# Designing a nanobody against a DUF4138 protein

The target is a DUF4138 domain-containing protein from Flavobacteriales.

Target sequence: MKAIVLSYLLMTSFGLMAQIKRKDLGRYEGTVPAYKINIGQELLTVQASPISVDLNKENILLKIGSREYTSTYQVKKLERRRYEILVRVPYSDLKESFSLNGKRKEMIRKGIFPQPDCKLKKGL

Starting nanobody, numbered sequentially along the chain: QVQLQESGGGLVQAGDSLRLSCAASGRTRNIAGMGWFRQAPGKEREFVAASPYNTTYADSVKGRFTISRNNAKNTVYLQMNSLKPEDTAVYYCVALVYYRSSDGTQPELEAYWGQGTQVTVSS

The two are predicted to dock like this:
């Protein structure tokens, strides 16, 4: 019991101590630009695809093209209303990384190689 | 290292549907994306569909083929509807896997291929 509770507090204290302000939560939308993948002897063009992020208090819903998943996230507060957000991709060692500027209502998704970075804007 | 096993190929008539499956095993945690290529007799291997985080299709199959993925099972599917004789080919699954570059400074992708599954569409 107490060892489990301590582990829980240690894991959640980073998330609880670094929280995203309510006004910075919400839906962010953008487009992943087209990009190319070198598959040995072939060069594959991946078309541009819509991306949306529904950022809630405890969960994030990530939608890229036809793919979507919900996950928890970790937050690092950089400055007032500026955050770094890490999301573990389900069933993978990959992580999604976002930088959020609440004042600008703007989010940048760091591309997972070879995907480019893309900008998302908060919806109304 | 990733191993891929395709299944679901066969002989069908024009207009029929088939669903291909490809299961990945081994070191699957660094798979960035999965997809399908095909090779018809006497032709070069050509792209069909891929599903990294966004989906892409070759023009010749757009609207007829749908790629999907079950990440819990490390399996990608290709639903092929309205099949035509020109879809006849060996269909290969591909997985794109991250690894460190030889100098260790940035990630690179390596493609792993399945053995292929035959799809034959008679008129």
């Amino acid at each position: 019991m107490k060892a489990i509770v301590l582990s829980y507090l240690l894991m959640t204290s980073f998330g609880l101590m670094a929280q995203i302000k309510r006004k910075d939560l919400g839906r962010y939308e953008g487009t992943v630009p087209a990009y190319k993948i070198n598959i040995g002897q072939e060069l594959l063009t991946v078309q541009a695809s819509p991306i949306s992020v529904d950022l809630n208090k405890e969960n994030i819903l990530l939608k890229i093209g036809s793919r979507e998943y919900t996950s928890t996230y970790q937050v690092k507060k950089l400055e007032r209303r500026r955050y770094e957000i890490l999301v573990r991709v389900p069933y993978s060692d990959l992580k999604e990384s976002f930088s959020l500027n609440g004042k600008r209502k703007e989010m940048i998704r760091k591309g997972i190689f070879p995907q480019p970075d893309c900008k998302l804007k908060k919806g109304l | 290292q990733v191993q891929l096993q395709e299944s679901g190929g066969g002989l069908v008539q024009a207009g029929d549907s088939l669903r291909l499956s490809c299961a990945a095993s081994g070191r699957t945690r660094n798979i960035a994306g999965m997809g399908w290529f095909r090779q018809a007799p006497g032709k070069e291997r050509e792209f069909v569909a891929a599903s990294p985080y966004n989906t892409t299709y070759a023009d010749s199959v757009k609207g007829r083929f749908t790629i999907s993925r079950n990440n819990a099972k490390n399996t990608v599917y290709l639903q092929m509807n309205s099949l035509k004789p020109e879809d006849t080919a060996v269909y290969y699954c591909v997985a794109l896997v991250y690894y460190r570059s030889s100098d260790g400074t940035q990630p690179e992708l390596e493609a792993y291929w399945g053995q292929g599954t035959q799809v034959t569409v008679s008129s």

All structures and effects on binding described here are computed predictions, not laboratory measurements.

## Trial 1: N54V + L109I

The starting nanobody is our template, the best design so far. What does N54V + L109I do to it?

Prediction: The pair is expected to reduce affinity and is dropped. In the template, N54 hydrogen-bonds to the backbone of target Q47, and binder L109 rests against target F113 and P114. Valine cannot form that bond, but the variant has no reliable pose, and neither mutation can be singled out.

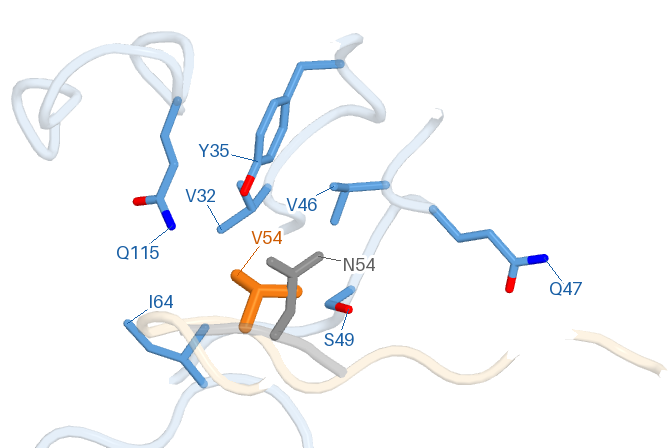
N54V near target Q47 and S49, with the old side chain gray, the new one orange and target residues blue. The close-ups each come from a single predicted structure, whose polar contacts are dashed; a bond that most other predictions lack is treated as absent in the text.

## Trial 2: Y98K

How does Y98K, in CDR3, fare?

Prediction: Modelled affinity falls. Binder Y98 lies against target L94, I112 and F113 and hydrogen-bonds to the backbone of I112 and F113. A flexible, charged lysine probably suits this greasy patch poorly, though its placement is uncertain.

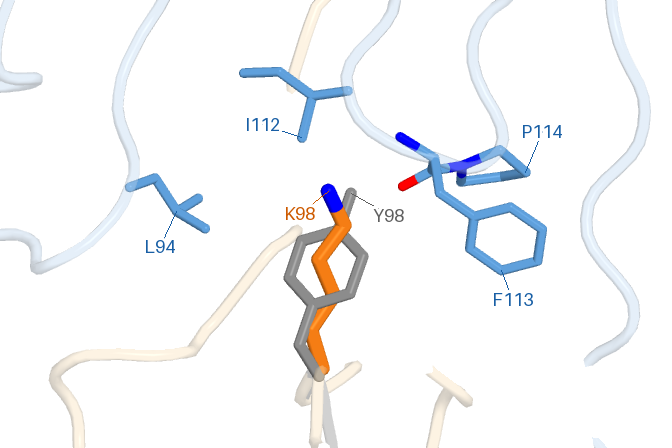
Y98K laid onto the template's pose, beside target L94, I112 and F113.

## Trial 3: R29E

What follows when R29E reverses a charge in CDR1?

Prediction: The mutation is predicted to be harmful. Binder R29 leans on target D93, its backbone bonding to target S92 and D93. The variant cannot be placed with confidence, but repulsion between glutamate and D93 is a plausible cause.

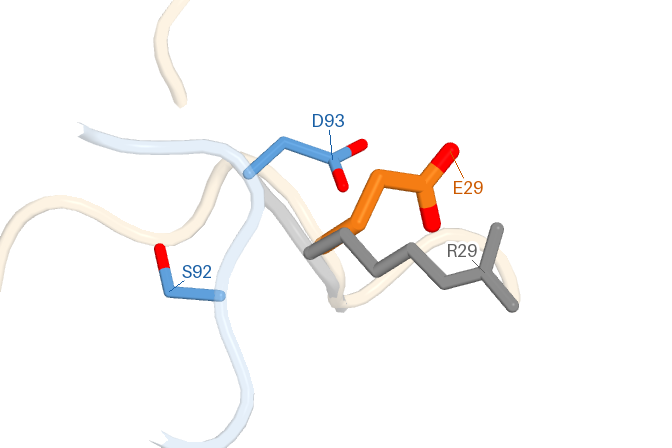
R29E laid onto the template's pose, beside target S92 and D93.

## Trial 4: P52V

What comes of replacing a CDR2 proline through P52V?

Prediction: Computed affinity rises sharply, and P52V joins the template. Valine keeps the backbone hydrogen bond to target R67 and adds packing against target V46, suggesting that a small branched hydrophobe fits this strand.

CDR1 also adjusts. Binder N30 takes over from R29's backbone in bonding to target S92 and D93, and the backbone of binder A32 reaches target R67.

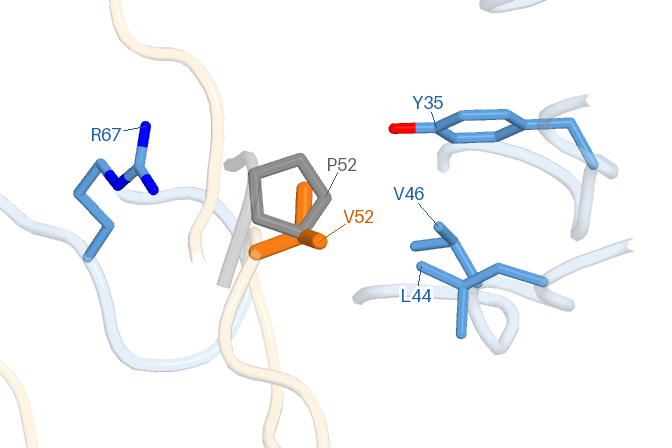
P52V among target Y35, L44, V46 and R67.

## Trial 5: A32G + Y98L

What happens with the smaller side chains of A32G + Y98L?

Prediction: Together they are expected to reduce affinity, so the template stays. Leucine still touches target L94 but lacks tyrosine's hydrogen bonds to target I112, F113 and Q115. Glycine loses the backbone bond to target R67. Either loss could matter.

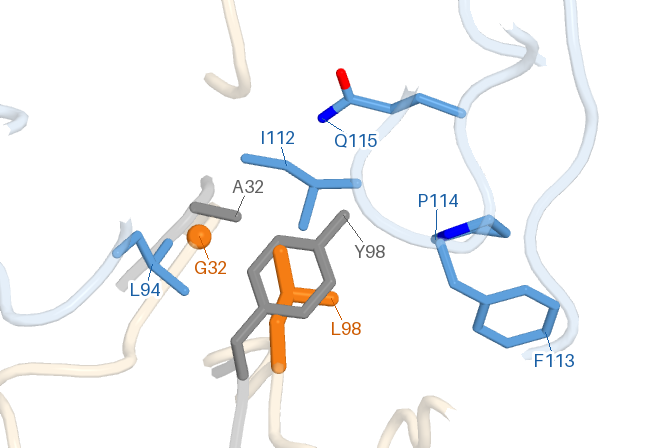
Y98L and A32G, with target L94, I112, F113 and Q115.

## Trial 6: N54Y + L109V

N54Y + L109V enlarges one side chain and shortens another. Which way does it go?

Prediction: Modelled affinity falls steeply. In the template, N54 now hydrogen-bonds to target S49, while binder L109 meets target I37 and P114. Tyrosine may crowd its site and valine may fall short, but without a dependable pose both ideas are guesses.

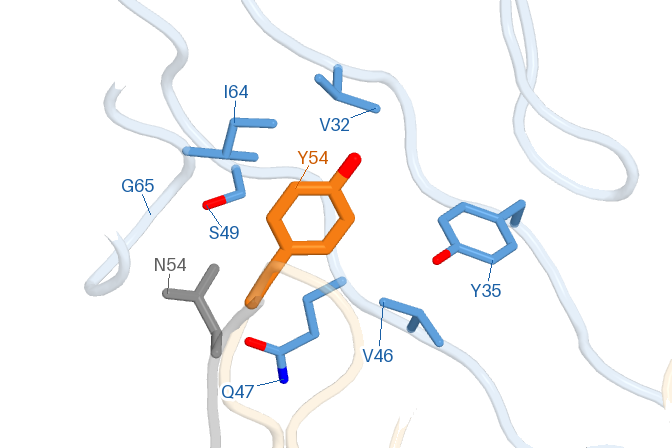
N54Y near target Q47, S49 and I64.

## Trial 7: R29S

What does a small polar residue, introduced by R29S, do?

Prediction: R29S is predicted to be harmful. The salt bridge from binder R29 to target D93 gives way to serine's packing and hydrogen bonds with target S92 and D93. Meanwhile, binder N30 loses its bonds to that loop, and binder A32 its bond to target R67. These losses apparently outweigh the local gains.

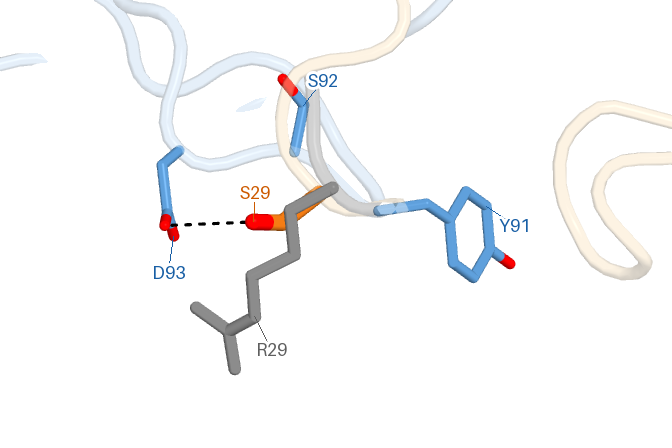
R29S beside target Y91, S92 and D93.

## Trial 8: L96F

How does the interface respond to a larger hydrophobe, L96F?

Prediction: Expected affinity falls. Binder L96 contacts target I37, and phenylalanine extends to target I39 and L44. Yet binder A50 and V52 lose their hold on target L44 and V46, respectively, so the ring may displace useful neighbours.

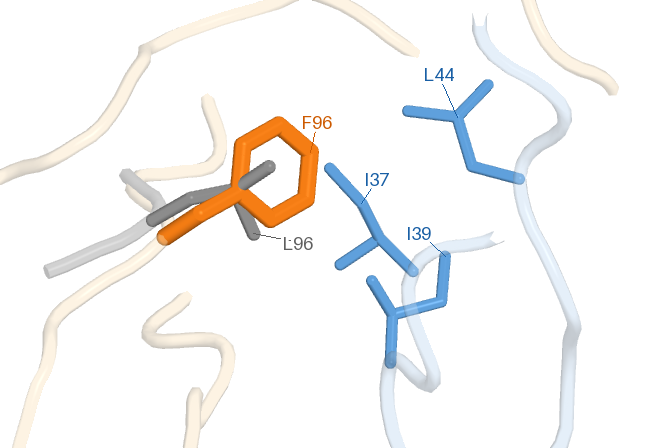
L96F beside target I37, I39 and L44.

## Trial 9: Y98S

Y98S keeps a hydroxyl and removes the ring. What do you expect?

Prediction: It is expected to reduce affinity greatly. No trustworthy pose emerges. Serine is probably too short either to cover target L94, I112 and F113 or to reach tyrosine's hydrogen-bond partners.

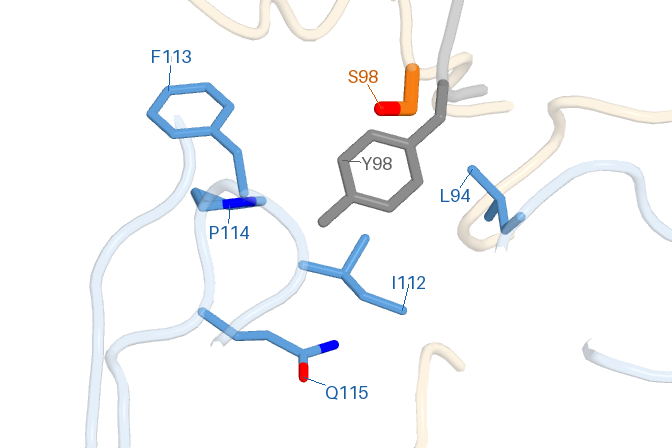
Y98S near target L94, I112, F113 and Q115.

## Trial 10: Y53R

What if Y53R brings a positive charge into CDR2?

Prediction: The mutation is predicted to be very harmful. Binder Y53 nestles against target I64, R67 and Q115 and hydrogen-bonds to target S66, R109 and Q115. Arginine might be repelled by the target's R67 and R109, although its pose is unresolved.

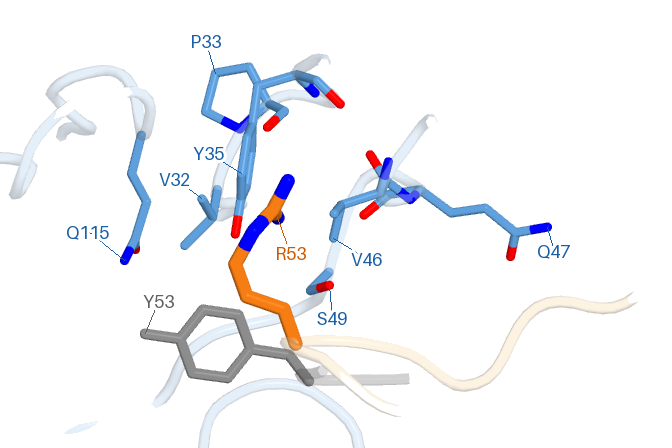
Y53R laid onto the template's pose, near target Y35, V46 and Q115.

## Trial 11: Y98W

Where does an aromatic exchange, Y98W, lead?

Prediction: Computed affinity falls a long way. Tryptophan keeps contact with target L94 and I112, but the packing against target F113 and all of tyrosine's hydrogen bonds disappear. An aromatic ring alone seems insufficient here.

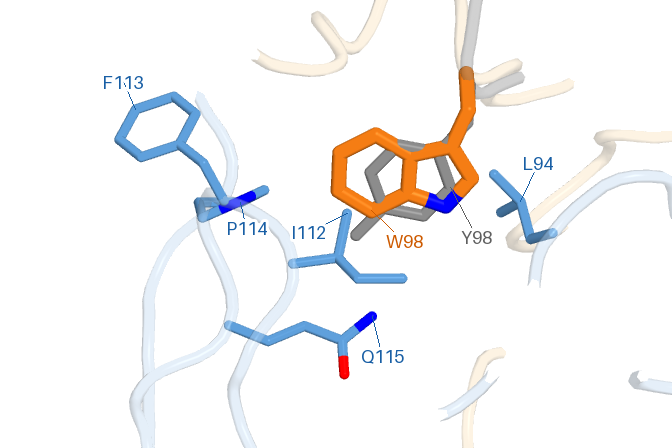
Y98W beside target L94, I112, F113 and Q115.

## Trial 12: R29F + E110K

What is the combined effect of R29F + E110K?

Prediction: The pair is expected to enhance affinity, and both mutations enter the template. Binder F29 gives up the salt bridge to target D93 and only grazes target Y91 and S92, while binder N30 gains a hydrogen bond to D93. Binder position 110 has no lasting target contact before or after. These contacts explain little, and neither mutation can take the credit alone.

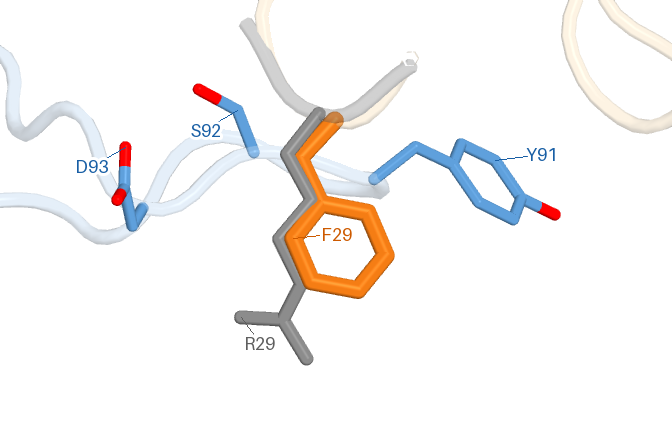
R29F beside target Y91, S92 and D93.

## Trial 13: F29P + V52H

How does the template take F29P + V52H?

Prediction: Modelled affinity falls, and neither is kept. Proline makes a backbone bond to target S92. Histidine still meets target V46 and bonds to target Y35, but the backbone bond to target R67 goes. So does the salt bridge between binder R45 and target E42, hinting at a wider shift that either mutation could cause.

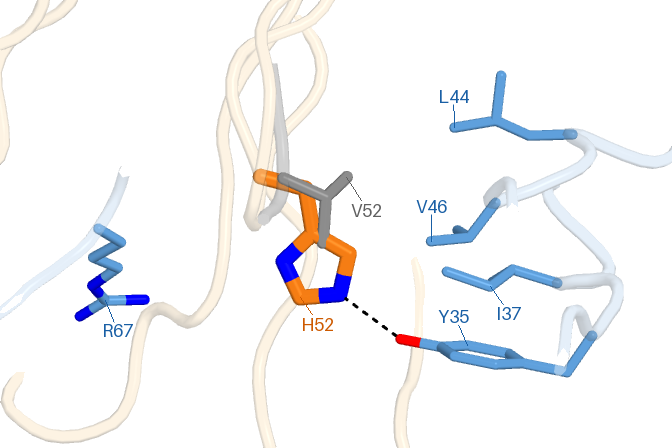
V52H among target Y35, V46 and R67.

## Trial 14: L96F + P107A

What does L96F + P107A bring to CDR3?

Prediction: The combination is predicted to be harmful. Phenylalanine adds target L44 to leucine's contacts with target I37 and I39. Binder P107 sits against target L94 and I112, which alanine merely brushes. That lost packing may contribute, though L96F alone was also unfavorable on an earlier template.

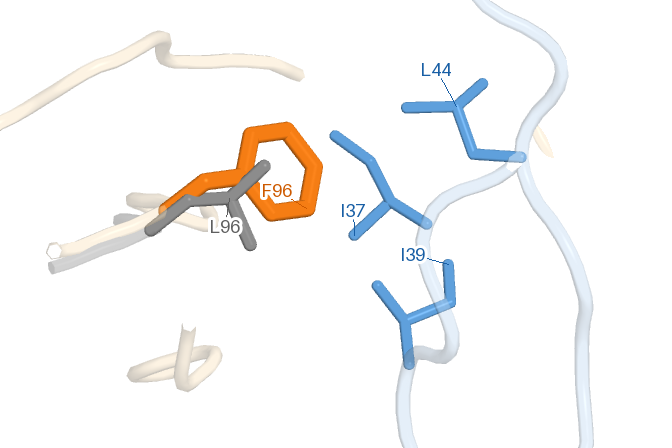
L96F with target I37, I39 and L44.

## Trial 15: Y53L + Y98W

What results when Y53L + Y98W replaces two tyrosines?

Prediction: Expected affinity falls. Leucine finds broad packing, including target V32, Y35 and I64, but cannot make tyrosine's hydrogen bonds to target R109 and Q115. Tryptophan holds the bond to the backbone of target F113 while losing those to target I112 and Q115. Missing polar contacts at either position may be responsible.

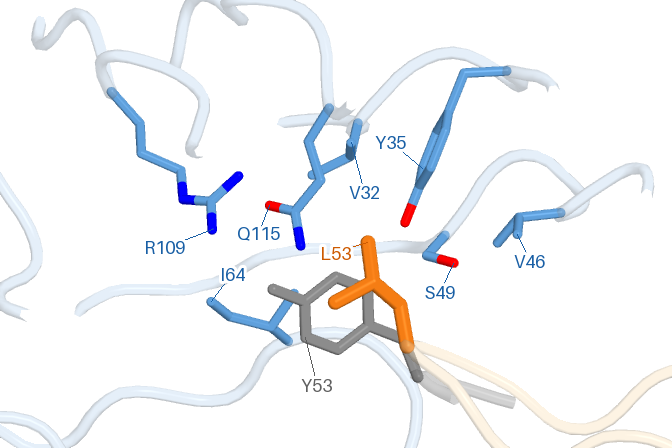
Y53L among target V32, Y35, I64, R109 and Q115.

## Trial 16: A32F

What happens when A32F puts a ring into CDR1?

Prediction: A32F is predicted to be helpful and is carried forward. The backbone bond to target R67 remains, and the ring now lies against target R67 and Q115. Their flat side-chain ends are good partners for an aromatic face, which may explain the gain. Binder Y53 trades contacts with target R67 and R109 for target Y35 and V46.

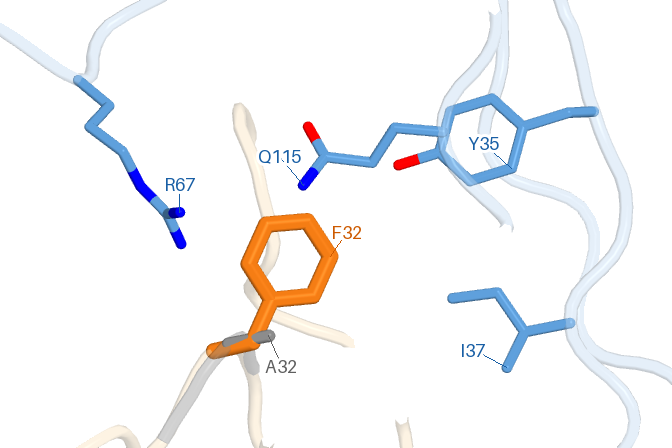
A32F near target Y35, R67 and Q115.

## What this target wants from a binder

The best design overall carries R29F + A32F + P52V + E110K, and its predicted affinity is far above that of the start.

Final sequence: QVQLQESGGGLVQAGDSLRLSCAASGRTFNIFGMGWFRQAPGKEREFVAASVYNTTYADSVKGRFTISRNNAKNTVYLQMNSLKPEDTAVYYCVALVYYRSSDGTQPELKAYWGQGTQVTVSS

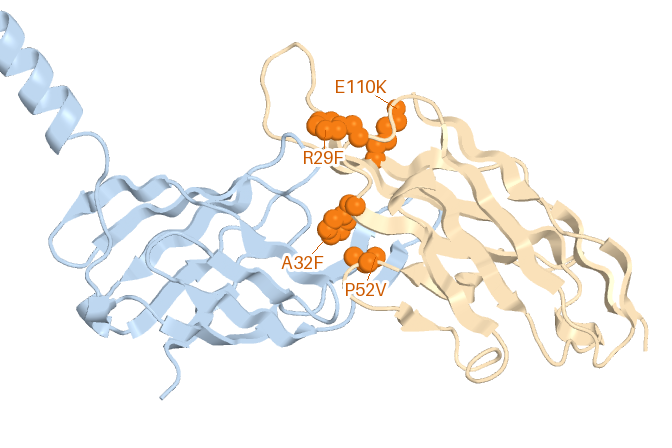
The final complex, with the target pale blue, the binder pale orange and side chains that differ from the start as orange spheres.

The predictions favor tyrosine at binder position 98, combining packing against target L94, I112 and F113 with hydrogen bonds to the target backbone. They also favor tyrosine at binder 53, which likewise both packs and bonds. Nearby, they prefer a compact valine at 52 against target V46 and a phenylalanine at 32 against target R67 and Q115.

Around this core, binder N30 and N54 supply hydrogen bonds, while binder L96, P107 and L109 cover hydrophobic surface. Framework residues F37, F47 and W113 cover the region of target I39 and L44, and binder R45 pairs with target E42. Binder positions 54, 107 and 109 change only in paired mutations, so their individual needs are uncertain, and F29 and K110 are supported only together.

On the binder, the predictions argue against replacing Y53 or Y98, putting glutamate or serine at 29, or enlarging L96 to phenylalanine. Extra contacts at one residue do not guarantee higher predicted affinity, so judge each mutation by what its neighbours gain and lose as well.